# Mutational analysis of a minibinder against ORF5

The target was ORF5 from Enterobacterales, with the sequence: MACIDPTQLNKLRNLLDELSDTQATNAIYFSWGNTHQQIADMRNVTPVSVRKSLEEARKKMGLNSLDSLRSVVTTRVQVHIWLACSQLSMSCLQNQ

The starting minibinder had the sequence: NSKIEIIEAQIKMIERMIKEFKKQVKYILKIMKKLKKNKKGDKKKKKKELKLLKVQVKILKMIIDDAEDQKEKFKILKEKLEKA

All structures and binding effects described here came from computation rather than measurement.

## 1. E49S/L60N/D66M

The binder mutations E49S/L60N/D66M gave a large predicted loss in affinity. On helix 2 of the starting design, E49 had hydrogen-bonded to target N64 and S68, L60 had rested on target T75, and D66 on target W82. The candidate could not be placed reliably, so its contacts were unknown. Serine may have been too short to replace glutamate, and asparagine too polar to replace leucine. The starting design remained the baseline.

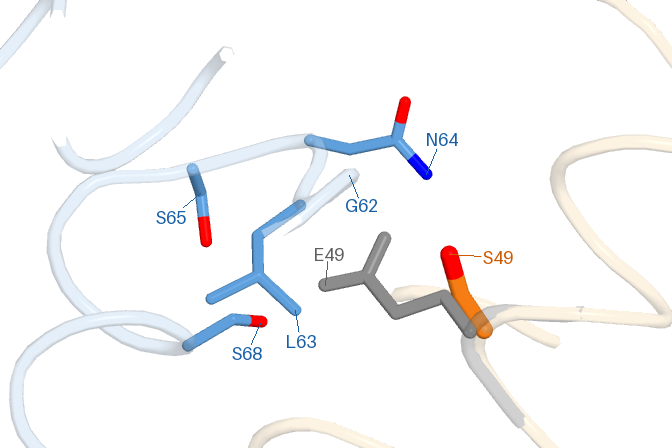
E49S laid onto the earlier pose near target L63, N64 and S68, with the old side chain gray, the new one orange and target residues blue. In every panel, a dashed line is a polar contact in that particular model; some don't hold up in repeat predictions, and the text doesn't count them.

## 2. N1S/V55T/Q56Y

Next to the baseline, N1S/V55T/Q56Y was predicted to bind better. On helix 2, Q56 had hydrogen-bonded to target S71 and T75. Tyrosine gave up those bonds, kept the packing against target V72 and T75, and added packing and a hydrogen bond with target R76. A broad ring with a polar tip plausibly suited this mixed surface. Binder positions 1 and 55 made no lasting contact, leaving Q56Y the likeliest, though unproven, cause. All three mutations were carried forward.

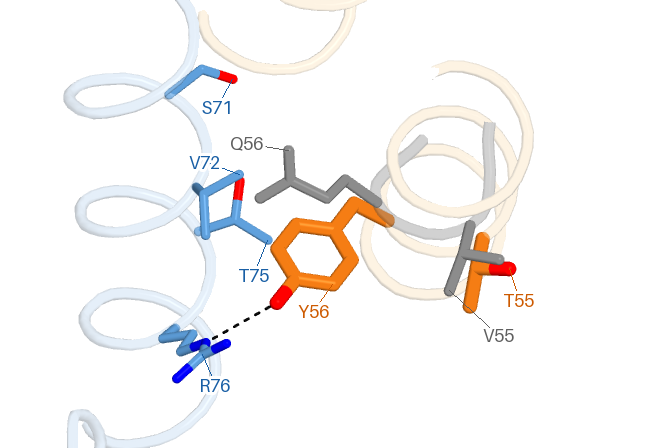
Q56Y and V55T with target S71, V72, T75 and R76.

## 3. I28V/E49D/D66N

Versus the baseline, I28V/E49D/D66N was modelled as by far the weaker binder. Previously, I28 on helix 1 had grazed target S71 and T75, E49 had bonded to target S68 and the N64 backbone, and D66 to target W82. No dependable arrangement of the new complex emerged. Aspartate retains glutamate's charge with less reach, a possible explanation that the accompanying mutations left uncertain.

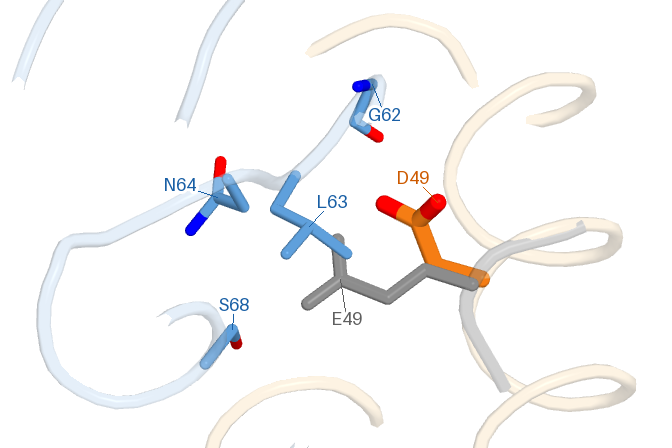
E49D laid onto the earlier pose beside target G62, L63, N64 and S68.

## 4. Q10H/G41V

Q10H/G41V was expected to improve binding. On helix 1, Q10 had only brushed target S89, whereas histidine packed against it and formed a hydrogen bond. In the binder's loop, valine supplied a side chain where glycine had none and reached target N64, although binder L35 lost its packing there. Either mutation could have helped secure an end of the interface, and both entered the baseline.

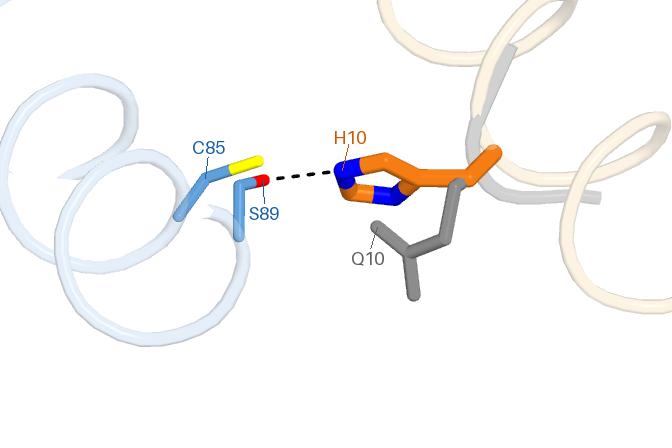
Q10H with target C85 and S89.

## 5. Q70L/L77K

Assessed against the target, Q70L/L77K showed a computed gain in affinity. Late in helix 2, Q70 had lain against target W82 and hydrogen-bonded to S86; leucine instead packed against target S86 and M90. K77 preserved the contact with target Q96 and added L93. Leucine and lysine's long aliphatic stem may have suited the nonpolar target residues here, although their contributions were not separated. This candidate became the baseline.

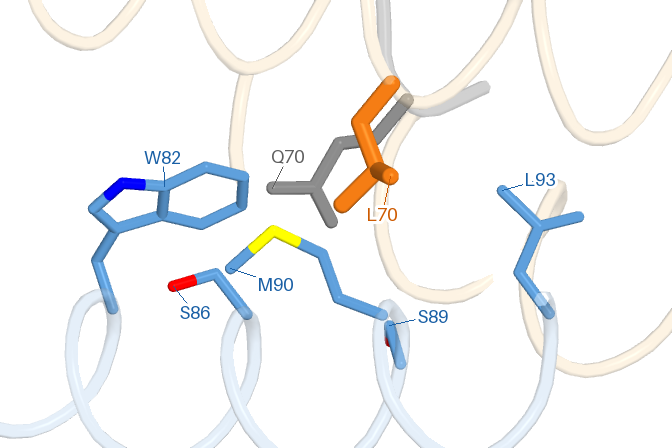
Q70L among target W82, S86, S89, M90 and L93.

## 6. M17F/K45A

M17F/K45A was predicted to bind about as well as the baseline. On helix 1, phenylalanine covered the same hydrophobic patch as methionine, comprising target I81, W82 and C85. On helix 2, position 45 bonded to target N64 through its own backbone, which alanine could do just as lysine had. Neither mutation was retained.

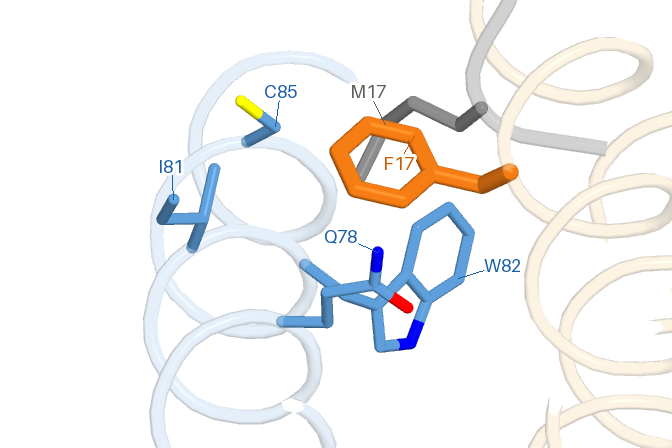
M17F with target Q78, I81, W82 and C85.

## 7. M13A/A67F/F74I

Compared with the baseline, M13A/A67F/F74I was computed to be a much weaker binder. Alanine at position 13 lost target C85, which the enlarged residue 67 now touched alongside W82. Isoleucine at position 74 kept target L93 but lost S89. Binder M17 also came away from target I81 and W82, suggesting that the redistributed bulk had disturbed packing at the centre of the interface.

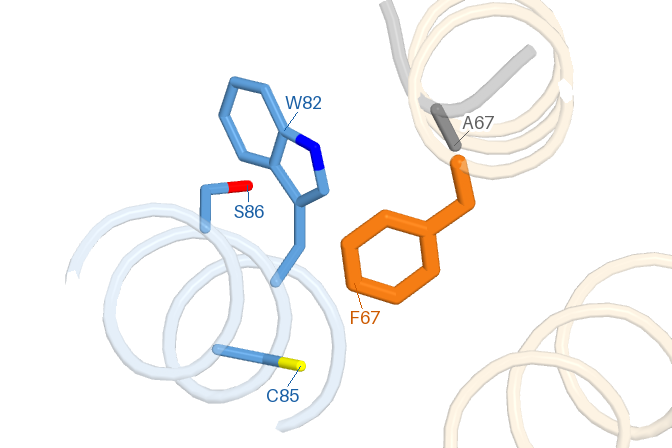
A67F beside target W82, C85 and S86.

## 8. M17F/Q24H/F74H

M17F/Q24H/F74H was expected to leave binding essentially as it was. F17 again reproduced methionine's contacts. Further along helix 1, H24 maintained glutamine's hydrogen bonds to target S71 and T75, while H74 stayed against target L93 and exchanged packing on S89 for a hydrogen bond. Being both polar and aromatic, histidine apparently could fill either role. The baseline was kept.

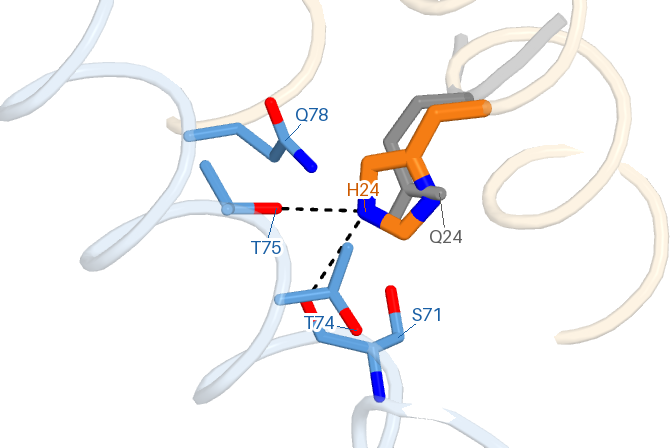
Q24H with target S71, T74, T75 and Q78.

## 9. M17F/F74H

M17F/F74H produced no appreciable change in predicted affinity. F17 still occupied the patch formed by target I81, W82 and C85, and H74 again bonded to target S89 while touching L93. This candidate differed from the preceding one only in keeping Q24, so glutamine and histidine appeared interchangeable there. It was not adopted.

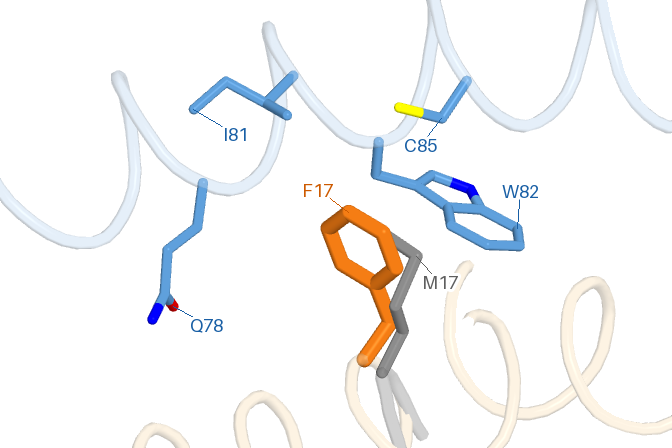
M17F alongside target Q78, I81, W82 and C85.

## 10. I31V/L52V

Next to the baseline, I31V/L52V was modelled as binding about equally well. On helix 1, the smaller residue 31 retained target D67 but no longer reached S68. On helix 2, L52 had only skimmed target L63 and V72, and valine skimmed V72 alone. The trimmed contacts seemed to matter little, and the baseline stood.

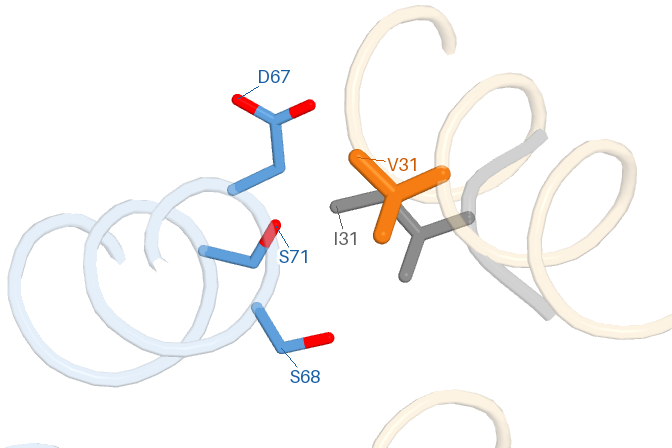
I31V near target D67, S68 and S71.

## 11. Q24P/I31L

Versus the baseline, Q24P/I31L was predicted to be the weaker binder. Proline lost glutamine's hydrogen bonds to target S71 and T75 and made only glancing contact with T75 and Q78. L31 kept target D67 and lost S68, as the tolerated valine had done. Suspicion therefore fell on proline, which lacks a backbone amide hydrogen and may have distorted helix 1.

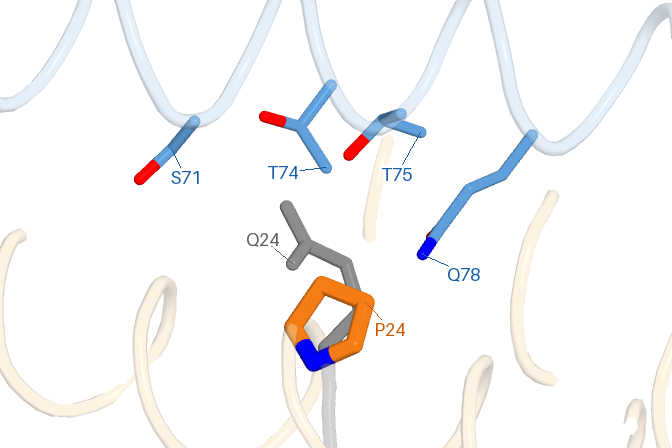
Q24P with target S71, T74, T75 and Q78.

## 12. E49D/L53V

E49D/L53V was expected to weaken binding greatly. Aspartate preserved the hydrogen bonds to target N64 and S68 but lost the packing on L63. The faint contact of binder position 53 moved from target V72 to S68 and S71, while binder Q24 and Y27 lost their hold on target S71. The shorter acid may have kept its partners only by shifting the binder, although L53V could also have contributed.

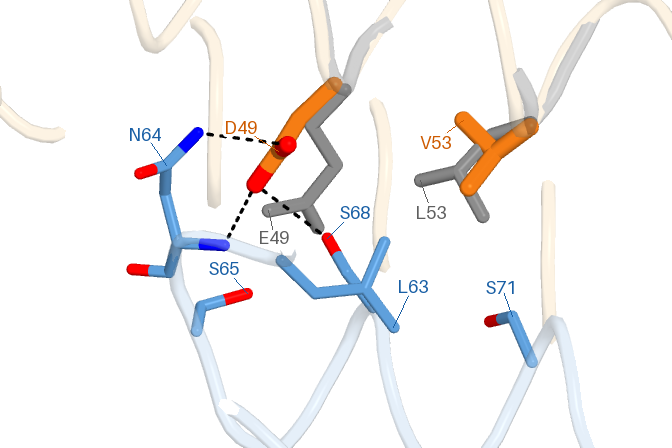
E49D and L53V near target L63, N64, S68 and S71, with the old binder laid onto the new pose.

## 13. Q24L/L35A

For Q24L/L35A, the computed affinity was about unchanged. Leucine gave up glutamine's hydrogen bonds but packed against target T74 and T75, and A35 lost only a marginal contact with target N64. Hydrogen bonding at binder position 24 thus appeared replaceable, suggesting that any harm from proline had come through lost packing or backbone strain. The mutations were not carried forward.

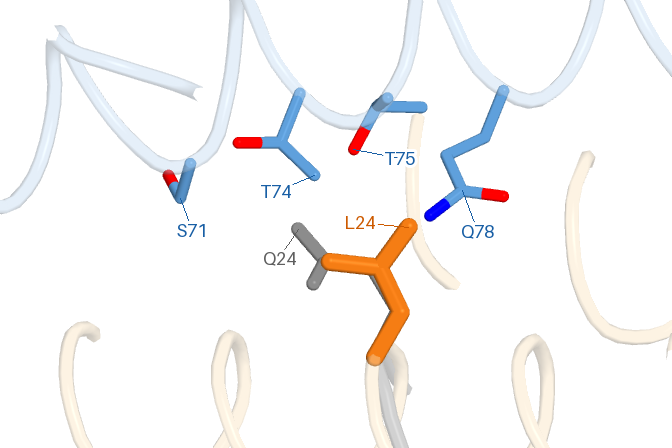
Q24L beside target S71, T74, T75 and Q78.

## 14. H10T/I63W/F74L

Relative to the baseline, H10T/I63W/F74L was predicted to bind far worse. Threonine lost histidine's hydrogen bond to target S89 and its contact with C92. On helix 2, W63 added target Q78 to V79 and W82, and L74 kept phenylalanine's partners. However, binder L70 parted from target M90, and binder K77 from target L93 and Q96. The bulky tryptophan may have displaced the end of this helix, but its effect was not isolated.

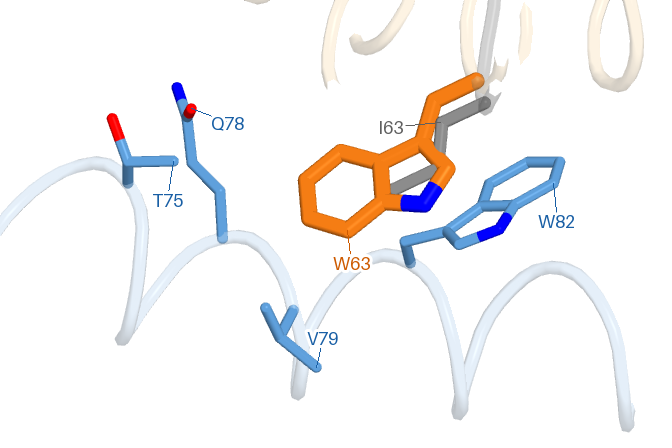
I63W among target T75, Q78, V79 and W82.

## 15. I63L/K77E

I63L/K77E was modelled as roughly the baseline's equal in binding. Leucine, similar in size to isoleucine, stayed against target V79 and W82. Glutamate touched target L93 and Q96 as lysine had, suggesting that the sign of the charge mattered little at binder position 77. The baseline was retained.

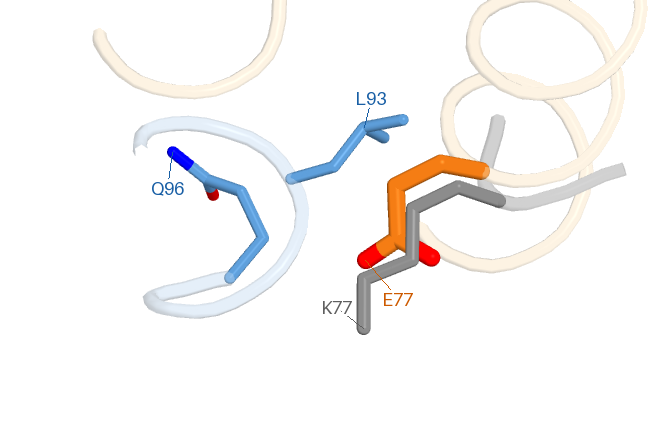
K77E with target L93 and Q96.

## 16. L52F/A67M

L52F/A67M was expected to leave binding much the same. Phenylalanine turned light contacts with target L63 and V72 into fuller packing, and methionine lay against target W82 as alanine had. The contacts did not explain why the extra packing brought no benefit. Binder position 67 could apparently accept a larger, flexible side chain, but neither mutation was kept.

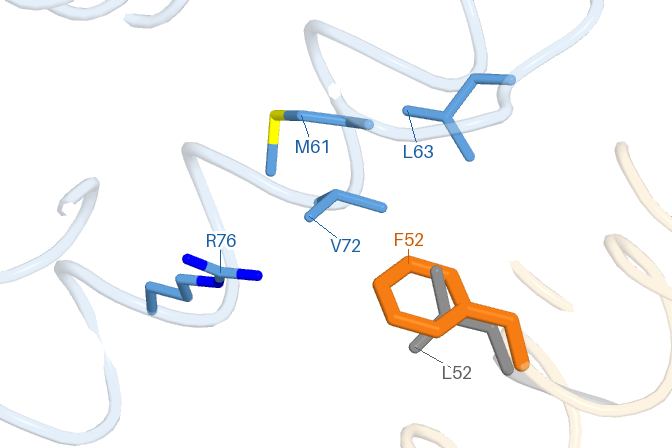
L52F near target M61, L63, V72 and R76.

## The resulting design and the target's preferences

Candidate 5 was the best design overall. It carried N1S/Q10H/G41V/V55T/Q56Y/Q70L/L77K and was predicted to bind far better than the starting design, through a confidently modelled interface.

Its sequence was: SSKIEIIEAHIKMIERMIKEFKKQVKYILKIMKKLKKNKKVDKKKKKKELKLLKTYVKILKMIIDDAEDLKEKFKIKKEKLEKA

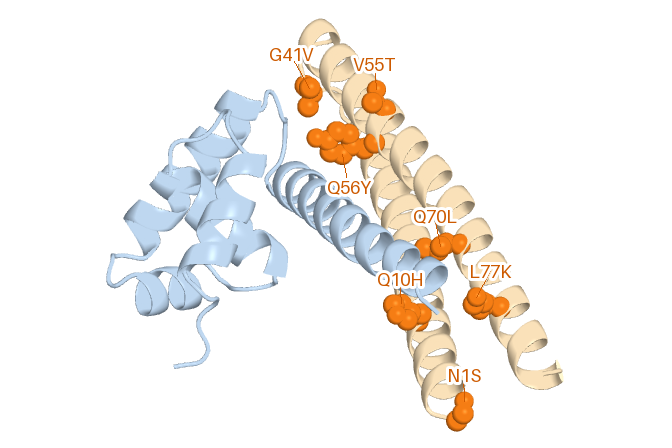
The final complex, with the target pale blue, the binder pale orange and side chains that differ from the start as orange spheres.

The predictions favored a hydrophobic centre, with binder M13, M17, F21, L60, I63 and A67 covering the target helix from T75 to C85, especially W82. Phenylalanine was tolerated at binder position 17, leucine at 63 and methionine at 67. Nearby, position 24 accepted glutamine, histidine or leucine, all of which reached target T74 and T75.

On one flank, the favored binder had glutamate at 49 bonding to target N64 and S68, valine at 41 against N64, and tyrosine at 56 spanning target V72, T75 and R76. On the other, it had histidine at 10 for target S89, leucine at 70 for target M90, and a ring at 74 and a long charged side chain at 77 for target L93.

The predictions argued against shortening binder E49, placing proline at 24, or combining large aromatics at 63 or 67 with smaller residues elsewhere on the binding face. Because these mutations came in groups, each caution remained an inference.